# A nanobody interface with a TfoX N-terminal domain-containing protein

The target was a bacterial TfoX N-terminal domain-containing protein.

Target sequence: MKPNLKNKYLEKIQGIVFDARPRLSSSSHQLEFKNCFGAVAGYLDNQIFITCGKFGLALRLPPKSLDKLFEQRGVKTLKYFKNGHIKKEYAVIPKYLLEDKIGFKKLIDKSILFAKK

Starting nanobody, numbered sequentially along the chain: DVQLVESGGGLVQAGGSLGLSCAASGTISRFNVMGWYRQAPGKQREMVATSARGGTTDYADSAKGRFTISRDNAKNTVYLQMNSLKPEDTAVYYCNYIAYEINKPSQRYWGQGTQVTVSS

Predicted structure:
């Protein structure tokens, strides 16, 4: 059975967001998910904080958090396309860090806070 | 559009139990969060419990250990089992449904509410 192409990244990003921060559903902030260059991006009050696509899952983060995060093994810069530009302000989060539930909740909190500024 | 039908409210003695039910119908999104909120006279509406279609649940501190949210995805129905009820649980309980569809803002829907009254 072939997956519905528009649904696989949407299901993944929604699962990750709500597993990490279920209280976003009770928040007064507007959460929405949009297509973005063959990926799906999550927005809070029209500010992007997370994106999911062929590259995996990336968070939009402030410079100090990015500097620290890039010291960890497997963290990569974000390119939406193989020959595209590096998207500043983002880090692609490797699987072992996604699976560190406590650590990932702290990262997504920083991403959410950065989106609200 | 989504329509919500609540049931199960009523009058109960302190220490008793009630089960609430809310069925959603209409255009059901692939991903949604359903839940229960309550509003007591003179107070702001507050979250009681939520259940995402993927299984994640969350509870207000006042509900933990006494209330259990569950859902039946085939029926698009959410349930709230309320045990060890106290007079301060007296409120109108509202079902809430939030649709998260691609390229659209989230859409919130509310039920008409069901009264829960806990006598001392």
């Amino acid at each position: 059975m072939k997956p519905n192409l528009k649904n696989k990244y949407l299901e993944k990003i929604q699962g990750i967001v709500f597993d990490a921060r279920p209280r976003l559903s009770s928040s007064s902030h507007q959460l929405e998910f949009k297509n973005c260059f063959g990926a799906v991006a999550g927005y809070l009050d029209n500010q992007i904080f997370i994106t999911c696509g062929k590259f995996g899952l990336a968070l939009r983060l402030p410079p100090k958090s990015l500097d620290k995060l890039f010291e960890q093994r497997g963290v990569k810069t974000l390119k939406y396309f193989k020959n595209g530009h590096i998207k500043k302000e983002y880090a692609v989060i490797p699987k072992y860090l996604l699976e560190d539930k406590i650590g990932f909740k702290k990262l997504i909190d920083k991403s959410i806070l950065f989106a609200k500024k | 559009d989504v329509q919500l039908v609540e049931s199960g409210g009523g009058l109960v003695q302190a220490g008793g139990s009630l089960g609430l039910s809310c069925a959603a119908s209409g255009t059901i999104s692939r991903f949604n969060v359903m839940g229960w909120y309550r509003q007591a006279p003179g107070k702001q509406r507050e979250m009681v419990a939520t259940s995402a279609r993927g299984g994640t649940t969350d509870y207000a501190d006042s509900a933990k250990g006494r209330f259990t949210i569950s859902r039946d995805n085939a029926k698009n129905t959410v349930y709230l089992q309320m045990n060890s009820l106290k007079p301060e649980d007296t409120a109108v309980y509202y079902c809430n449904y939030i649709a998260y569809e691609i390229n659209k803002p989230s859409q919130r829907y509310w039920g008409q509410g069901t009264q829960v009254t806990v006598s001392s």

Every structure and binding outcome here came from computation rather than experiment.

## The CDR3 hydrophobic contact and its surroundings

The first mutant carried I102V in CDR3, and the modelled interaction got weaker. The binder's Ile102 had rested against target Leu10, Phe33, Lys34, Asn35 and Val40, where a helix meets strand residues. Valine, one carbon smaller, no longer reached Phe33 or Val40, so it probably filled this site less well. The starting design remained the reference, the best design so far and the basis for the next mutant.

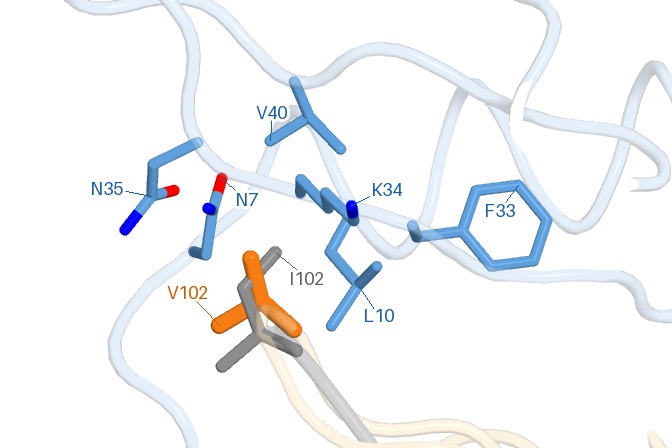
The I102V edit, with the old side chain in gray, the new one in orange, and target residues including Leu10, Phe33 and Val40 in blue. Throughout, dashed lines are the polar contacts of just the one model drawn; a bond that most other predictions lack is treated as absent in the text.

At the same position, I102L was predicted to stabilize the complex. Leucine also gave up target Phe33, but it retained Val40 along with Leu10, Lys34 and Asn35. Leucine and isoleucine are the same size and differ in where they branch, which suggests that shape mattered here and that touching Phe33 was dispensable. This mutant became the reference.

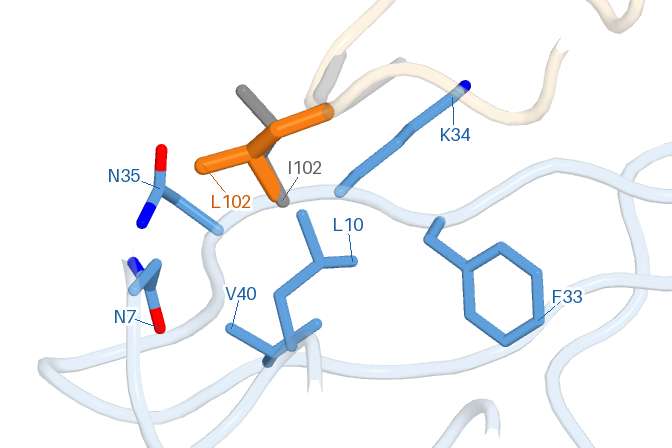
The I102L edit among target Leu10, Phe33, Lys34, Asn35 and Val40.

Combining S29V and F31L in CDR1, D58W in CDR2 and S106W in CDR3 had a strongly negative predicted effect. The binder's Val29 only grazed target Asn4, and Leu31 lay against target Leu10 and Glu11, whereas the phenylalanine had covered Gln14 and Phe18. Trp58 stayed on target Pro22 and Arg23 but, being neutral, lost the salt bridge to Arg23. Trp106 exchanged a hydrogen bond to target Gln30 for contact with Ser25 and Leu31, including a backbone hydrogen bond to the latter.

Despite some gains elsewhere, backbone hydrogen bonds from binder Tyr59 to target Arg23 and from binder Tyr100 to target Gln14 also disappeared. The polar losses may have outweighed the new packing, though no single edit could be blamed. None was kept.

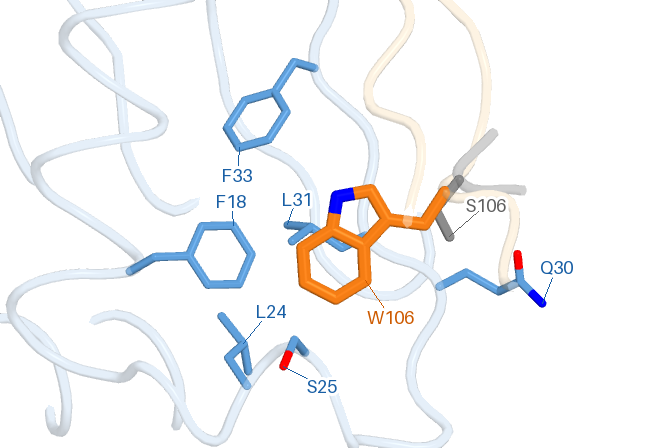
The S106W edit with target Phe18, Ser25, Gln30 and Leu31.

## CDR3 along the target backbone

With R108T in CDR3, the modelled interaction became weaker. The binder's Arg108 had donated a hydrogen bond to the backbone of target Ser25, while threonine made no lasting contact. It was probably too short to span the gap, and the reference kept its arginine.

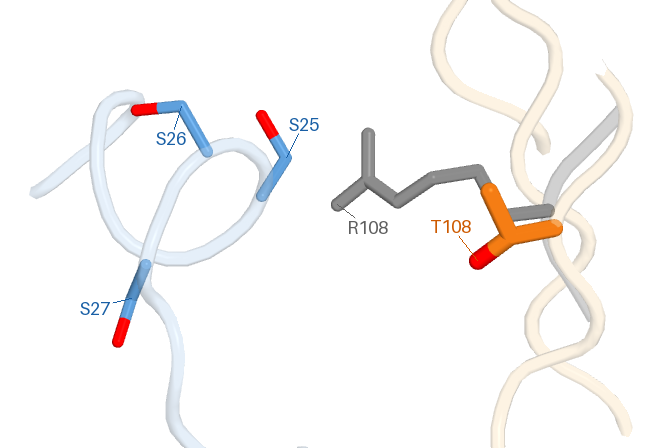
The R108T edit beside target Ser25, Ser26 and Ser27.

The next mutant paired Y59D in CDR2 with R108K and was predicted to destabilize the complex. The binder's Asp59 preserved the hydrogen bond to target Arg23, which was made through the binder's main chain and did not require tyrosine. Lys108 kept the positive charge but only brushed target Ser25 and Ser27, without the hydrogen bond. Charge alone may therefore not replace arginine's longer reach and guanidinium group, although Y59D could also have contributed. Both edits were dropped.

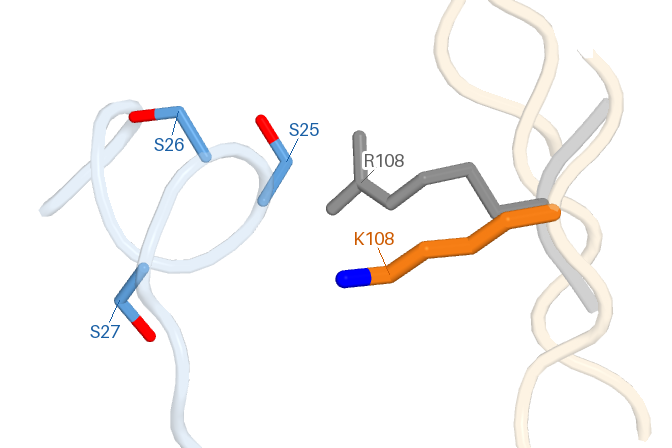
The R108K edit beside target Ser25, Ser26 and Ser27.

Four CDR3 edits together, Y100Q, N103D, S106R and R108S, made the modelled interaction much weaker. The binder's Gln100 gained a hydrogen bond to the backbone of target Leu31 but lost the tyrosine's contact with target Phe18. Asp103 kept the bonds to the backbone of target Phe33 and Asn35. Ser108 fell out of contact, while Arg106 bonded to the backbone of target Ser25 and Ser27.

Binder Val33 also lost touch with target Phe18, and contacts around target Ser26 rearranged. One plausible reading is that new hydrogen bonds could not make up for poorer coverage of an aromatic side chain. The reference was unchanged.

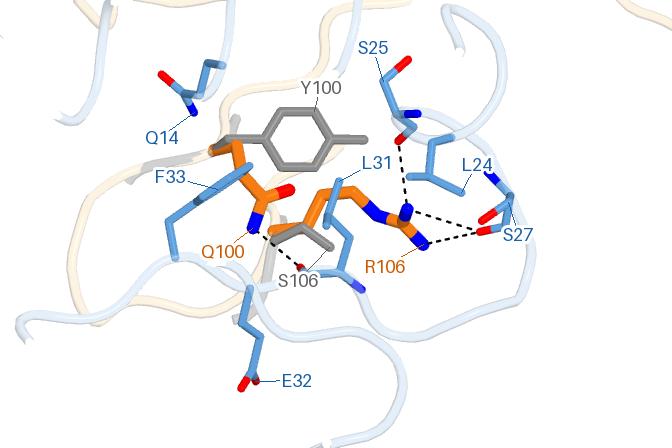
The Y100Q and S106R edits with target Gln14, Ser25, Ser27, Leu31 and Phe33.

For L102T with N103S, the predicted effect was strongly negative. In the reference, Leu102 filled the site by target Leu10 and Val40, and Asn103 hydrogen-bonded to the backbone of target Phe33 and Asn35. The mutant could not be placed reliably on the target, so its contacts were unknown. Shortening both neighbours may have loosened this part of CDR3, and neither edit was carried forward.

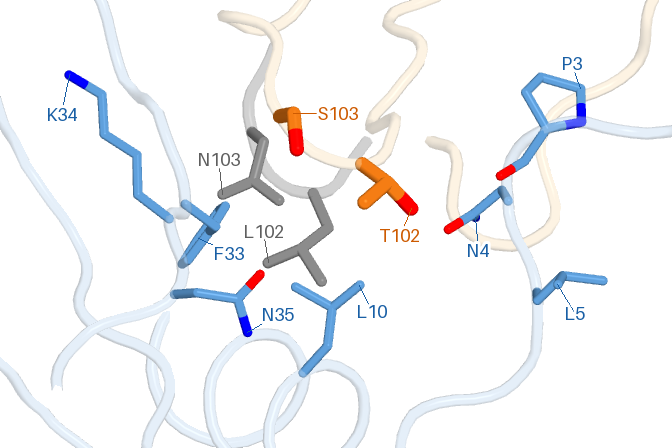
The L102T and N103S edits, laid onto the earlier design's pose, near target Leu10, Phe33, Lys34 and Asn35.

## CDR1, CDR2 and the rim of CDR3

R30N in CDR1 came with A52T in CDR2, and the modelled interaction got stronger. The binder's Arg30 had formed a salt bridge with target Glu11, whereas Asn30 merely skimmed target Lys6. Meanwhile, Thr52 reached target Phe18, where alanine had made no steady contact. Exposed salt bridges often contribute little because water competes for both charges, so the added packing may have been worth more. The edits were not tested separately, and both entered the reference.

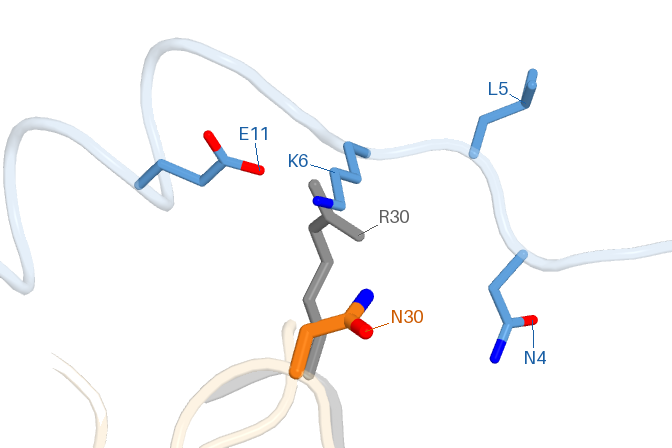
The R30N edit with target Asn4, Leu5, Lys6 and Glu11.

P105K in CDR3 left the modelled interaction about the same. The binder's proline had made only glancing contact with target Gln30 and Glu32, and lysine formed a salt bridge with Glu32. Elsewhere, binder Lys64 was no longer close to the like-charged target Arg23, but binder Ile98 lost contact with target Ser25. These changes may have cancelled or simply been small, and the edit was not adopted.

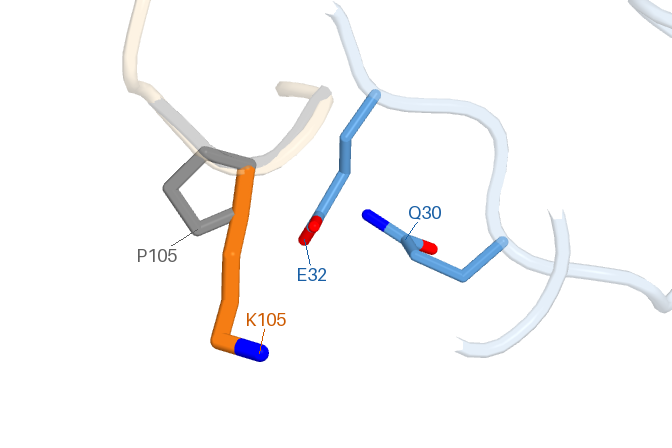
The P105K edit beside target Gln30 and Glu32.

A mutant joining V33Q in CDR1 to N103D, K104N and P105N in CDR3 was predicted to destabilize the complex greatly. The binder's Val33 had sat against target Phe18 and Ser25, Asn103 had bonded to the target backbone, and Lys104 and Pro105 had been peripheral. No dependable pose emerged to show what replaced these contacts. A polar glutamine beside target Phe18 was one possible cause and altered CDR3 geometry another. All four edits were discarded.

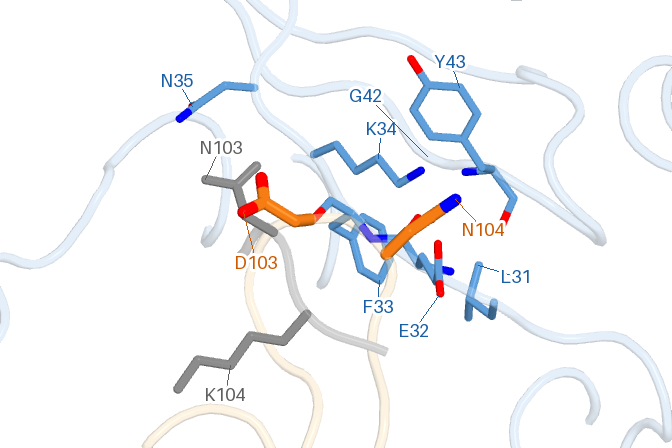
The K104N and N103D edits, laid onto the earlier design's pose, near target Glu32, Phe33, Lys34 and Asn35.

On its own, K104N had a negative predicted effect. The binder's Lys104 had lightly touched target Glu32 and Phe33, and asparagine kept only the faint contact with Phe33. Binder Ile98 also left target Ser25, but that had happened with P105K at no net cost. The contacts explained little, although losing a positive charge near target Glu32 may have mattered. Lys104 stayed.

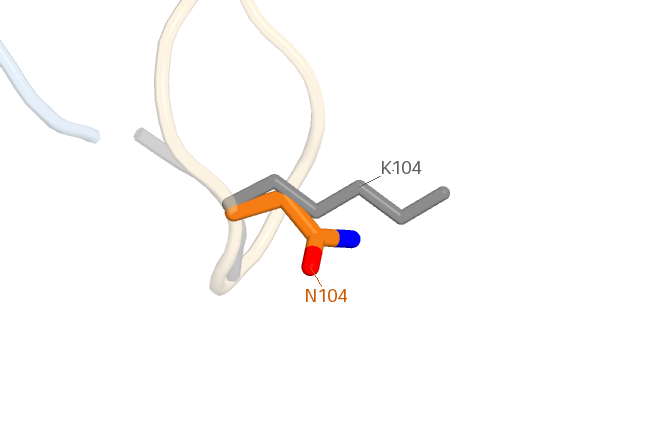
The K104N edit, with no target residue close enough to be drawn.

## The hydrophobic patches and neighbouring loops

When Y100V and L102Y were combined in CDR3, the modelled interaction got far weaker. The binder's Tyr100 had covered target Phe18, Leu31 and Phe33, with Leu102 against target Leu10 and Val40. The mutant's placement was too uncertain to read contacts from. Valine may have left the first patch underfilled while tyrosine crowded the second, and the reference stood.

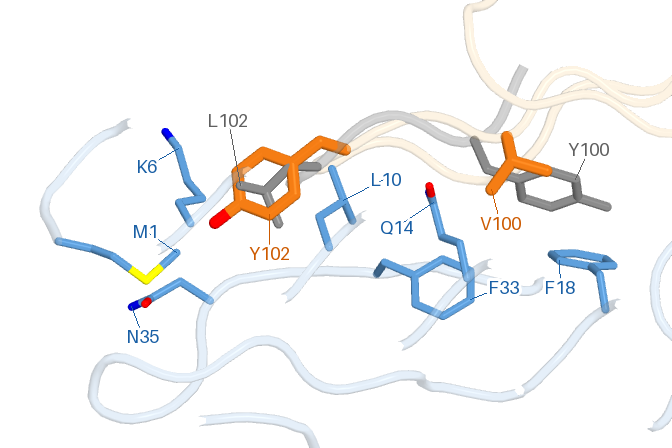
The L102Y and Y100V edits with target Leu10, Gln14, Phe18, Phe33 and Asn35.

The predicted effect of V33I with P105K was roughly neutral. The binder's Ile33 touched target Phe18 and Ser25 just as valine had, and this time Lys105 formed no salt bridge, suggesting that the earlier one was fragile. Binder Asn30 gained a hydrogen bond to target Glu11, and binder Phe31 reached target Gly15. The changes at binder Lys64 and Ile98 seen with P105K alone recurred. The mutant did not replace the reference.

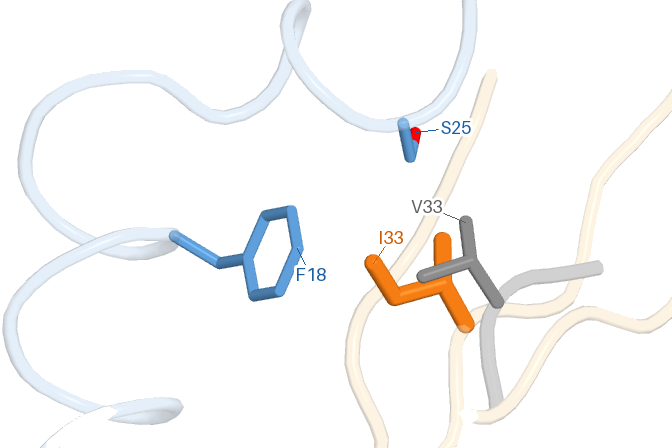
The V33I edit beside target Phe18 and Ser25.

L102V together with R108Y was predicted to destabilize the complex severely. The edits replaced the leucine that reached target Val40 and the arginine that bonded to target Ser25, and no trustworthy pose was obtained. The result agreed with the earlier predicted penalties for valine at binder position 102 and for replacing Arg108, though their shares could not be separated. Neither edit was retained.

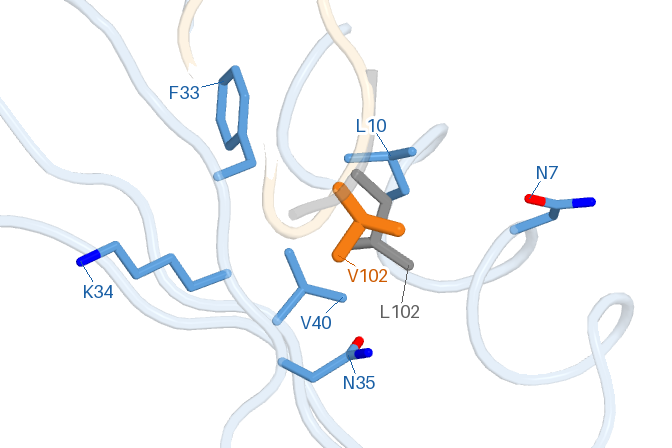
The L102V edit among target Leu10, Phe33, Lys34, Asn35 and Val40.

G54N in CDR2 made no appreciable difference to the modelled interaction. Neither glycine nor asparagine was in steady contact with the target, so the added amide probably just faced solvent. The reference kept Gly54.

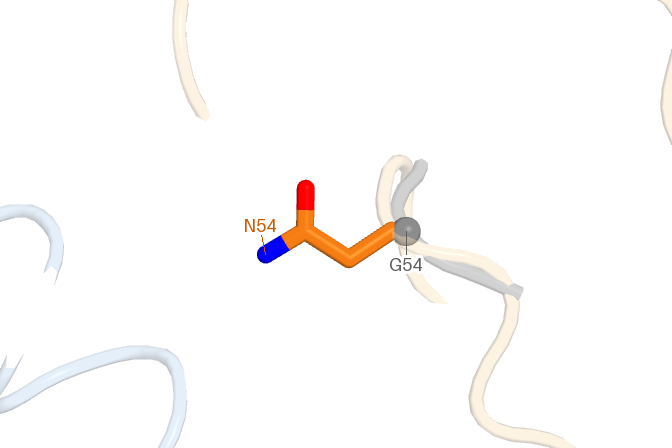
The G54N edit, with no target residue near enough to appear.

With V33I in CDR1, R53T in CDR2, and L102M and S106A in CDR3, the modelled interaction got stronger. The binder's Met102 kept all of leucine's partners and also reached target Asn7, plausibly because its unbranched side chain is longer and more flexible. Ile33 held target Phe18 but left Ser25, binder position 53 remained out of contact, and Ala106 only grazed target Leu31.

Binder Asn30 hydrogen-bonded to and rested against target Glu11, and binder Phe31 reached target Gly15. The framework's Tyr37 and Met47 lost contact with target Ser26, while binder Lys64 was no longer near target Arg23. Several of these shifts had also accompanied the neutral V33I and P105K pair, making Met102 a reasonable but unproven contributor. All four edits were carried forward.

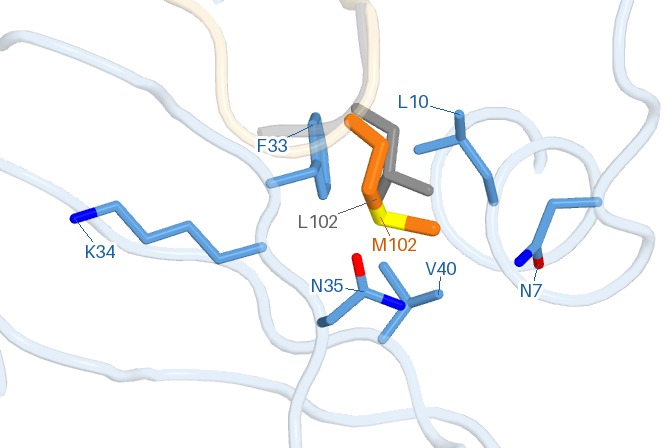
The L102M edit among target Asn7, Leu10, Lys34, Asn35 and Val40.

## The whole interface

That last mutant was the best design overall, with a confidently predicted interface and a modelled interaction far stronger than at the start. It differed from the starting nanobody by R30N, V33I, A52T, R53T, I102M and S106A.

Final sequence: DVQLVESGGGLVQAGGSLGLSCAASGTISNFNIMGWYRQAPGKQREMVATSTTGGTTDYADSAKGRFTISRDNAKNTVYLQMNSLKPEDTAVYYCNYIAYEMNKPAQRYWGQGTQVTVSS

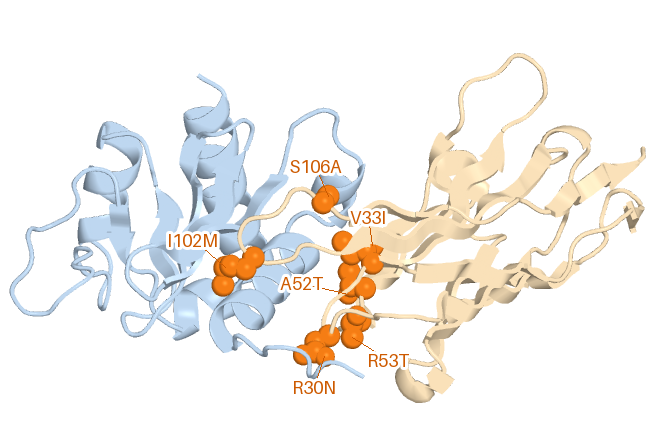
The final complex, with the target in pale blue, the binder in pale orange, and side chains that differ from the start as orange spheres.

The predictions favored a binder that covered two hydrophobic areas. Around target Phe18, Leu31 and Phe33, that meant an aromatic Tyr100 on the binder, with its Phe31 and an aliphatic valine or isoleucine at position 33 also against target Phe18. By target Leu10 and Val40, it meant a long nonpolar side chain at binder position 102, such as leucine or methionine.

Polar contacts framed this packing. The favored designs kept Asn103 on the backbone of target Phe33 and Asn35, Arg108 on the backbone of target Ser25, and Asp58 and the Tyr59 backbone on target Arg23. In the final model, binder Asn30 and Thr56 also hydrogen-bonded to target Glu11 and Asp19, respectively.

The predictions argued against shrinking binder position 102 to valine, shortening Arg108, or exchanging Lys104 for asparagine. Less directly, since the edits came in groups, they disfavored removing the aromatic rings at binder positions 31 and 100, losing the charge at 58, or making 33 or 102 polar. A new salt bridge at the rim brought no predicted gain, and the favored designs instead combined well-fitted nonpolar side chains with preserved hydrogen bonds to the target backbone.